# Reshaping a helical minibinder against a winged helix-turn-helix protein

The target, a winged helix-turn-helix domain-containing protein from Chloroflexota: MALYVRKTTEAEDRQLRTWSAGKDPTLRHRAKVVLLSSQGYRVPEIGPLLGSHPANLRKWIHRFNRDGCDGLRTVRSGGPRVRISSQQRSAIVNLARARPREMGLNFTSWTLHRLAQQAVKAGIVDRISHEYVRQILLQAGYEGRGDKSLHQ

The starting binder, 70 residues long: SEELYERMEDFFEENGLDPSALDLIYLYFVNPEAFDAKLDAIEEDDEDFDDEFYDELDEEFDEAQELLAQ

Structure prediction before any mutation:
């Protein structure tokens, strides 16, 4: 299903229009994303109009659908995003190859969420989404090889 | 095709870019509509979808787009 902003209330629409005409460039951008989506524009159509990548657009549409206008005020937690290095990616792949019980963990198999949580606990990264762990493992040759999702 | 994918991977590596989400970056640049559908499918499949992913992906897109625009 294509991603759209949900039906807005009259109060939400007014707030969005105020921000879209306001002086704060960050809230102005986020409000424009939400307003265009509320008017029926698809993410691939909004990108060229605002000069923004689809990842950014999808983030703010989801934030609005979840938390309304308050979702647009939220700053990124944990400070500026630092790109995950090749050394960090290799460490996550090595973590996925390890047996959880041999590391003293109380489960027998990895999931993407468990790997993401353990990568943070082990100090490999400050934060990481489980979907990004999936992308890292796919790049390393996991998934789509039957029983080899953990050994590749 | 697979040869184009490997060429893009080599090009990024030669220019100091080693993206973790190369499949998604490749798809975006060759077929933005298919990329959008791919993200729709990922989002529909995942009850616990974490919006941190978008920040991670946006960083790699920024770097890739700047490199390809040169």

The binder starts out very acidic and spans two regions of the target. Its helices 3 and 4 meet a basic surface that includes target Arg42, Arg58, Lys59, His62 and Arg63, with nonpolar footholds at Pro44, Pro54 and Ala55. It also reaches a second patch around target Arg81, Arg83, Arg89 and Tyr132.

All structures here are computed, and every effect comes from a prediction of the interface, not a measurement. Substitutions are always in the binder.

## Trial 1

With Leu22→Arg/Asp40→Asn/Phe61→Lys included, the binder is predicted to fall far behind the starting design. Asn40 still hydrogen-bonds to target Arg58 but cannot form the aspartate's salt bridge, and Lys61 only grazes target His53, where the phenylalanine rested. Position 22 remains peripheral. Lost charge pairing and lost packing may both contribute.

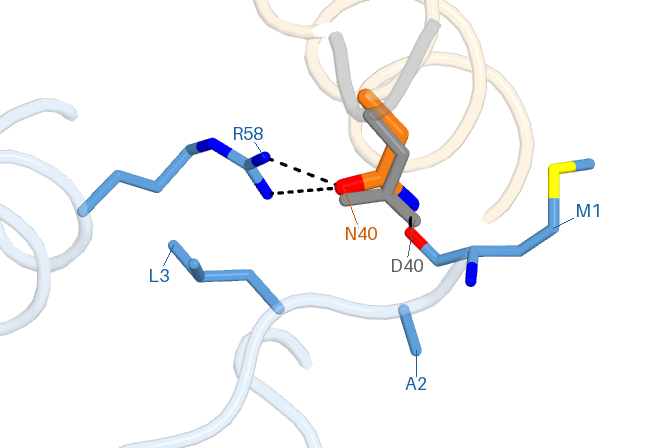
Asp40→Asn near target Met1 and Arg58, with the old side chain gray, the new one orange and target residues blue. Dashes in these pictures mark polar contacts in a single prediction; only those that persist from model to model count as bonds in the text.

## Trial 2

Relative to the start, Tyr28→Arg/Leu39→Gly/Phe53→Val gives much poorer predicted binding, with no reliable placement on the target. The original side chains lay against target Pro54, Arg58 and Glu131/Tyr132, respectively. All that packing is at risk, and glycine may also loosen helix 3.

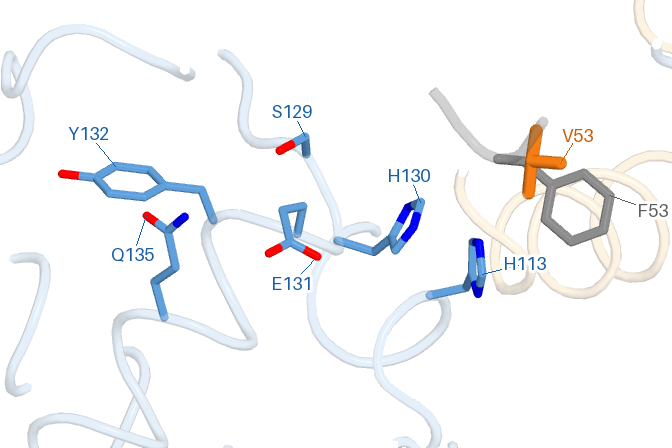
Phe53→Val near target Glu131 and Tyr132.

## Trial 3

The binder receives Asp36→Ala/Glu60→Gly/Glu63→Ala, and predicted binding suffers. Asp36 held target Arg58 through a salt bridge and a backbone hydrogen bond, whereas alanine scarcely reaches it. Both glutamates' salt bridges to target Arg83 also go, and the binder repositions.

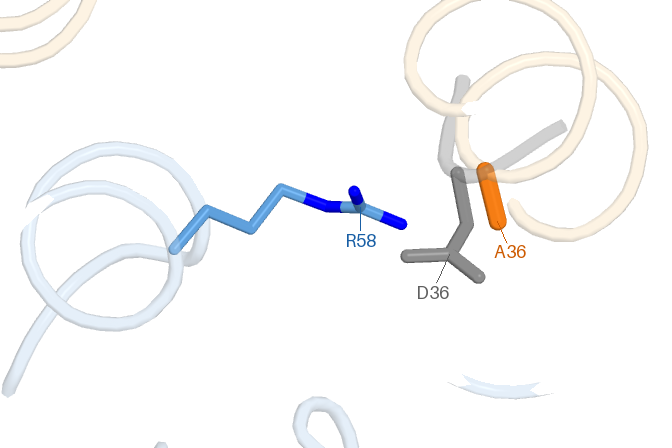
Asp36→Ala beside target Arg58, with the old binder overlaid on the new pose.

## Trial 4

Once Phe35→Trp/Phe53→Val/Glu63→Arg is made, the modelled interaction weakens. Trp35 extends beyond target Pro54 to Val43 and Arg58, but Val53 and Arg63 lose their predecessors' contacts with the second patch. A broader footprint at one position does not rescue the combination.

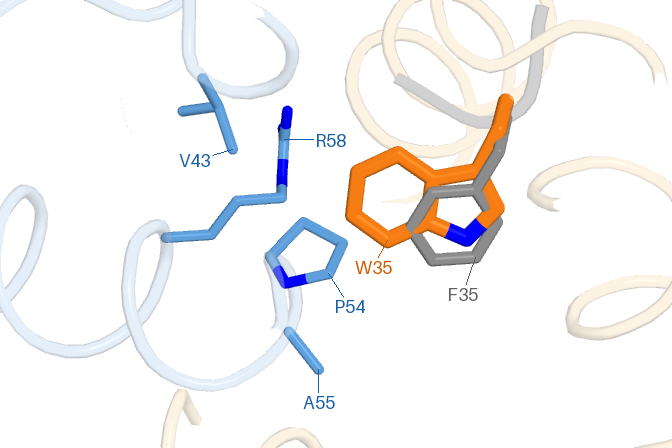
Phe35→Trp among target Val43, Pro54 and Arg58, with the old binder overlaid on the new pose.

## Trial 5

With Glu9→Lys/Val30→Ala/Phe61→Leu, the binder is expected to outbind the start, and all three substitutions carry forward. Leu61 touches target Pro54 as well as His53, so a branched aliphatic side chain may fit here better than a ring. Positions 9 and 30 make no lasting contact but could act through the fold. The binder shifts and gives up its links to target Arg89, which are evidently dispensable.

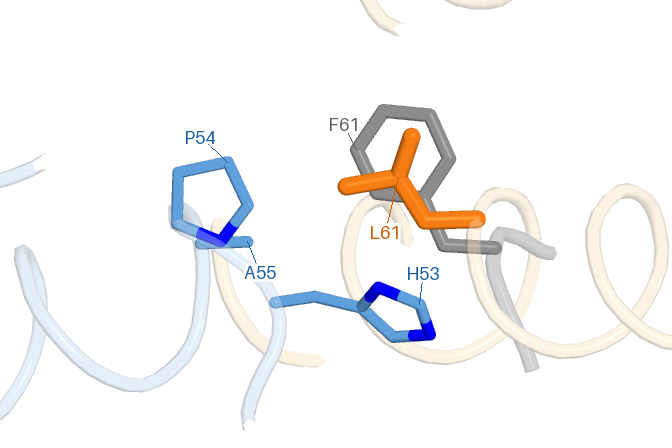
Phe61→Leu beside target His53 and Pro54, with the old binder overlaid on the new pose.

## Trial 6

Against the best design so far, Gly16→Asp/Glu63→Lys/Gln65→Arg makes a much poorer predicted binder. Arg65 hydrogen-bonds to target His53 but loses the glutamine's packing, while positions 16 and 63 had little contact to lose. These changes hardly explain the drop; replacing a loop glycine may strain the binder's backbone.

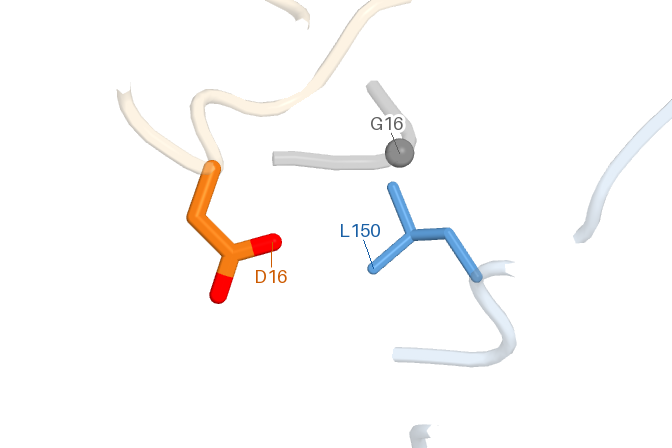
Gly16→Asp with target Leu150, with the old binder overlaid on the new pose.

## Trial 7

The next change is Glu33→Lys/Phe35→Tyr/Asp58→Tyr. Predicted binding falls sharply, and the docking becomes uncertain. Binder Glu33 paired with target Arg42, which a lysine would tend to repel. The tyrosines also add bulk near target Pro54 and Asn56, so charge reversal is only one candidate cause.

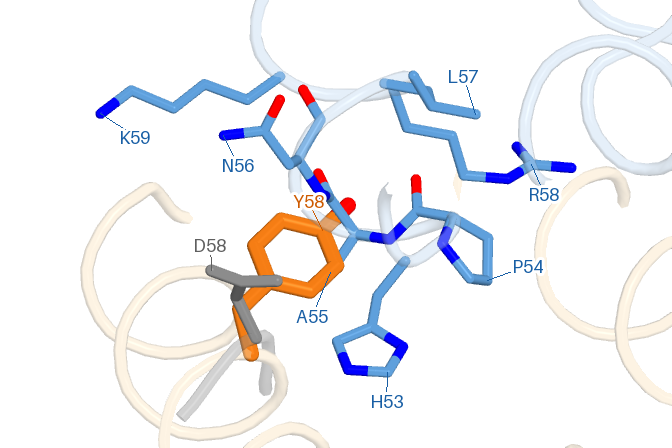
Asp58→Tyr near target His53, Ala55 and Asn56, with the variant overlaid on the earlier pose.

## Trial 8

After Glu14→Pro/Tyr54→Trp/Leu57→Tyr, the predicted interaction is badly undermined, leaving no dependable pose. Binder Tyr54 sat among target Ala55, Arg58, Lys59 and His62, hydrogen-bonding to the histidine, while Leu57 covered Ala55. Larger rings probably crowd this spot, and proline may disturb helix 1.

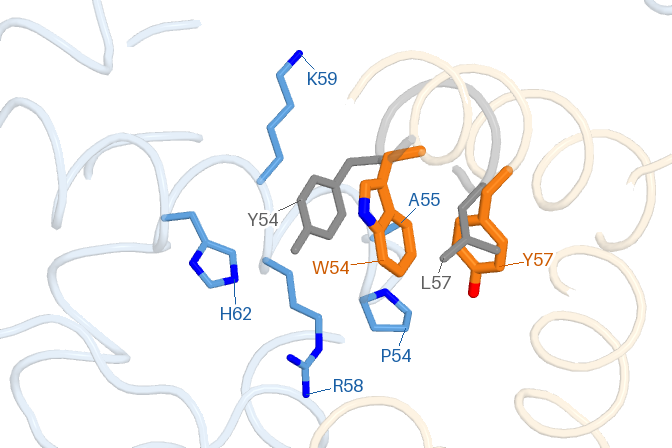
Tyr54→Trp/Leu57→Tyr around target Ala55, Arg58 and His62, with the variant overlaid on the earlier pose.

## Trial 9

Carrying Glu14→Gln/Asp36→Ala/Glu66→Ala, the binder is predicted to underperform the best design so far. Positions 14 and 66 have no persistent target contact, but Ala36 again forfeits the bonds to target Arg58, and binder Glu33 slips off target Pro44. Together with trial 3, this suggests that the aspartate matters.

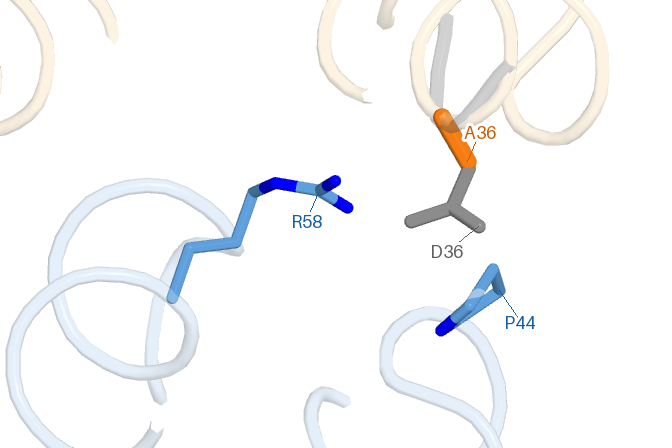
Asp36→Ala near target Pro44 and Arg58, with the old binder overlaid on the new pose.

## Trial 10

Compared with the best design so far, Glu2→Asp/Leu39→Met/Glu56→Lys yields a better predicted binder and is kept. Met39 lies against target Arg58 as leucine did, and its flexible chain may follow the arginine more comfortably. Position 2 is off the interface, as is 56, which has already left the second patch. The contacts do not reveal the source of the gain.

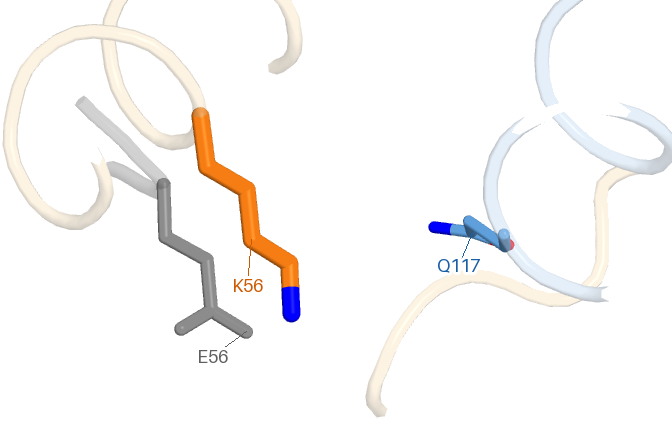
Glu56→Lys with target Gln117.

## Trial 11

The binder takes on Ala21→Phe/Asp48→Glu/Asp62→Ser, with no net effect on predicted binding, and the set is not retained. Phe21 reaches target Tyr132, and binder Asp18 and Ser20 gain contacts nearby. Glu48 and Ser62 only brush the target. Extra contact with the second patch brings no evident benefit here.

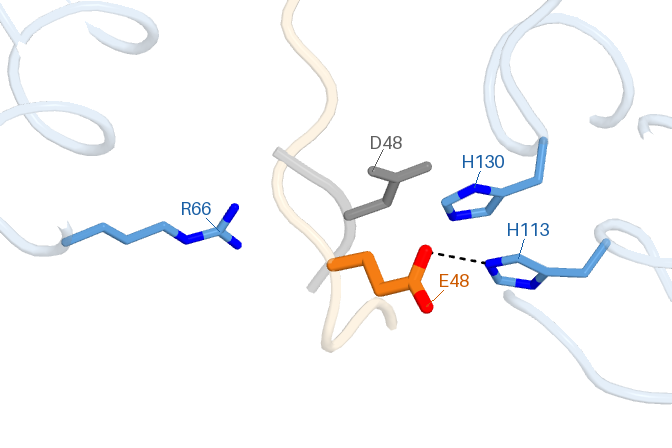
Asp48→Glu near target His113 and His130, with the old binder overlaid on the new pose.

## Trial 12

Once Glu44→Gln/Lys56→Arg/Leu57→Val is introduced, the computed interaction is weaker. Positions 44 and 56 stay marginal, and Val57 still meets target Ala55. However, binder Glu43 loses its packing against target Arg58, and Gln65 its hydrogen bond to target His53. The shorter valine, a poorer helix former, may reseat helix 4.

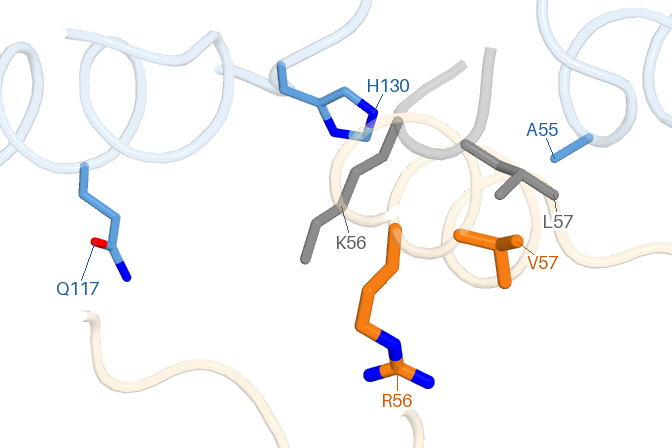
Leu57→Val/Lys56→Arg with target Ala55, Gln117 and His130.

## Trial 13

With Tyr28→Val/Asp36→Tyr/Met39→Glu in place, the binder is expected to trail far behind the best design so far, and no convincing complex emerges. Valine shortens the side chain meeting target Pro54, and tyrosine removes a carboxylate from target Arg58. Glu39 offers another, but acids around this arginine do not appear freely interchangeable.

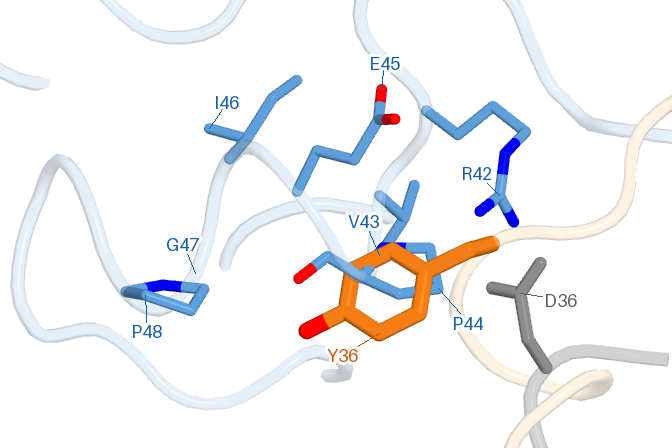
Asp36→Tyr near target Arg42, Val43 and Pro44, with the variant overlaid on the earlier pose.

## Trial 14

Relative to the best design so far, Leu17→Tyr/Glu43→His/Glu63→Tyr gives far poorer predicted binding and an unresolved pose. Binder Glu43 linked target Arg58 and His62 through a salt bridge and a hydrogen bond, a double role histidine is unlikely to fill. Binder Glu63's bond to target His113 is also at stake, whereas Leu17 was peripheral.

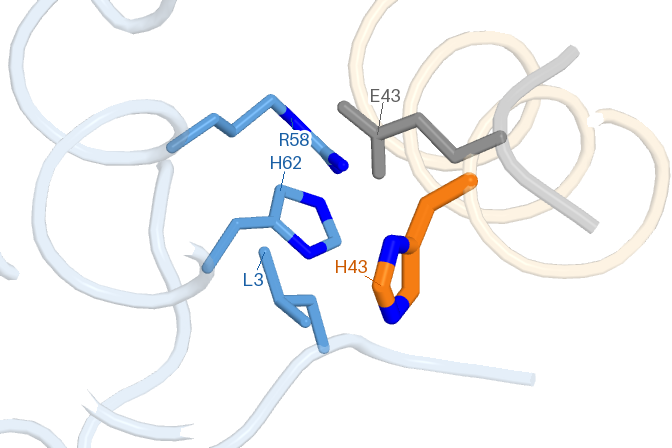
Glu43→His beside target Arg58 and His62, with the variant overlaid on the earlier pose.

## Trial 15

Helix 4 is changed by Asp51→Tyr/Leu57→Ser/Gln65→Thr. Modelled binding is severely impaired, with no trustworthy docking. Asp51 paired with target Arg63, Leu57 covered target Ala55, and Gln65 bonded to target His53. Losing charge, nonpolar surface and reach together could release the helix along its length.

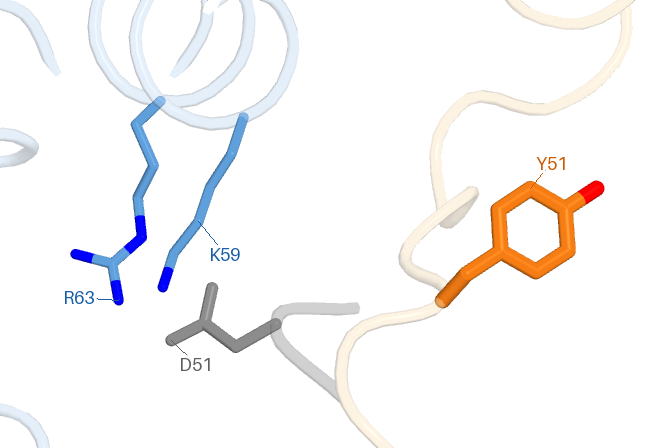
Asp51→Tyr near target Lys59 and Arg63, with the variant overlaid on the earlier pose.

## Trial 16

Following Glu14→Trp/Tyr54→His/Gln65→Phe, the predicted interaction is greatly weakened. His54 keeps target Ala55 and Lys59 but no longer reaches Arg58 or His62, suggesting that the smaller ring underfills the site. Phe65 leaves target His53, and Trp14 loses a backbone hydrogen bond to target Arg114.

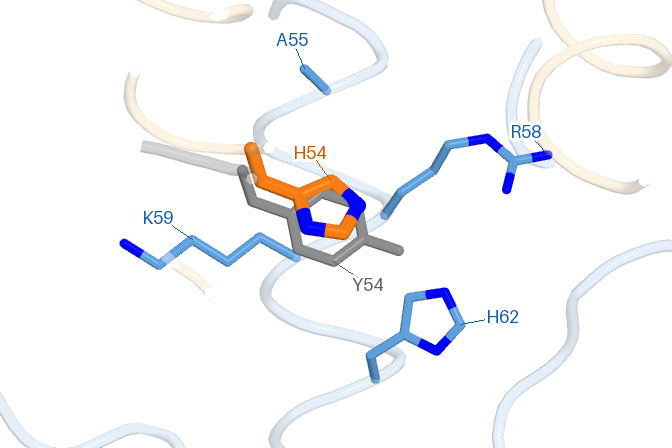
Tyr54→His among target Ala55, Arg58, Lys59 and His62, with the old binder overlaid on the new pose.

## Trial 17

With Glu13→Met/Asp36→Phe/Asp40→Arg, the binder is predicted to do much worse than the best design so far and finds no settled position. Glu13 was marginal, but both aspartates formed salt bridges with target Arg58. Removing them and putting a positive charge alongside probably turns attraction into repulsion.

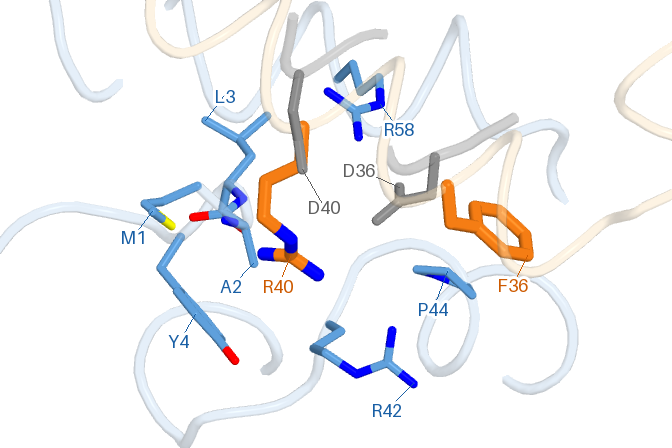
Asp36→Phe/Asp40→Arg near target Met1, Pro44 and Arg58, with the variant overlaid on the earlier pose.

## Trial 18

Set against the best design so far, Phe35→His/Asp62→Ser/Leu67→Phe makes a stronger predicted binder and is carried forward. His35 preserves the contact with target Pro54, Ser62 skims target His53, and Phe67 has no stable target partner. The binder moves, but the contacts leave the gain unexplained. Ser62 also appeared in the neutral trial 11, which hints at a role for the other two.

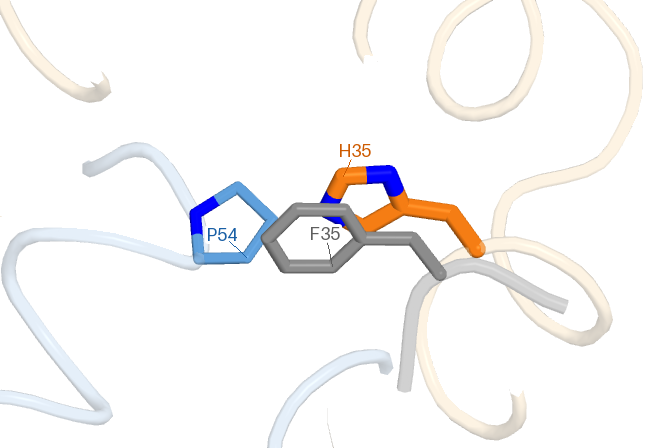
Phe35→His against target Pro54.

## Trial 19

The binder is altered by Glu14→Asp/Met39→Ala/Tyr54→Arg. Predicted binding drops steeply, and its placement becomes unreliable. Position 14 was not engaging the target, but alanine removes most of the side chain that lay along target Arg58. Arg54 also puts a positive charge where the tyrosine ring fitted between target Arg58 and Lys59.

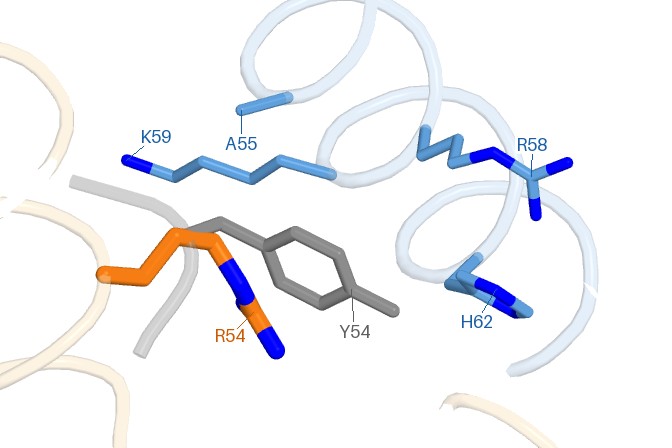
Tyr54→Arg among target Ala55, Arg58, Lys59 and His62, with the variant overlaid on the earlier pose.

## The final design and what the target wants

The best design overall comes from trial 18 and includes the substitutions from trials 5 and 10: SDELYERMKDFFEENGLDPSALDLIYLYFANPEAHDAKMDAIEEDDEDFDDEFYDKLDEELSEAQEFLAQ

Its interface is confidently modelled, and it is predicted to bind far better than the start, although the second patch no longer features among its contacts.

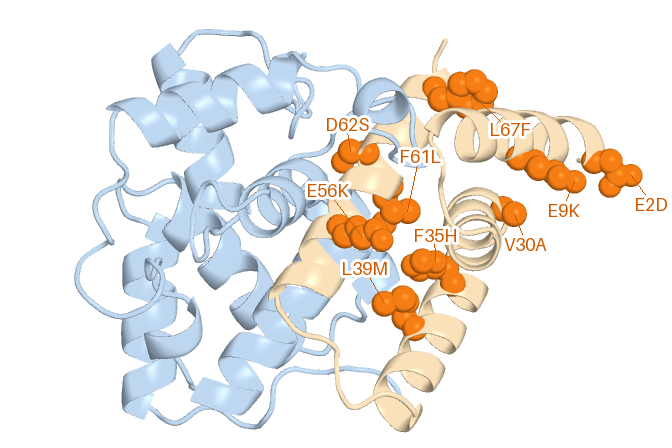
The final complex, with the target pale blue, the binder pale orange and side chains that differ from the start as orange spheres.

Because substitutions came in groups, individual preferences remain inferences. The predictions favor carboxylates at binder positions 36, 40 and 43 around target Arg58, with methionine or leucine at 39 alongside it. Binder Glu33, Asp51 and Asp55 complement target Arg42, Arg63 and Lys59, respectively. Tyrosine is preferred at binder position 54, where it combines packing with a hydrogen bond to target His62.

Around target His53, Pro54 and Ala55, the predictions favor binder Tyr28, a compact ring such as histidine at 35, leucines at 57 and 61, and glutamine at 65. They argue against neutralizing or reversing the acids that face this basic surface, trimming position 39 to alanine or glycine, and making the side chains at 54 and 57 either larger or smaller.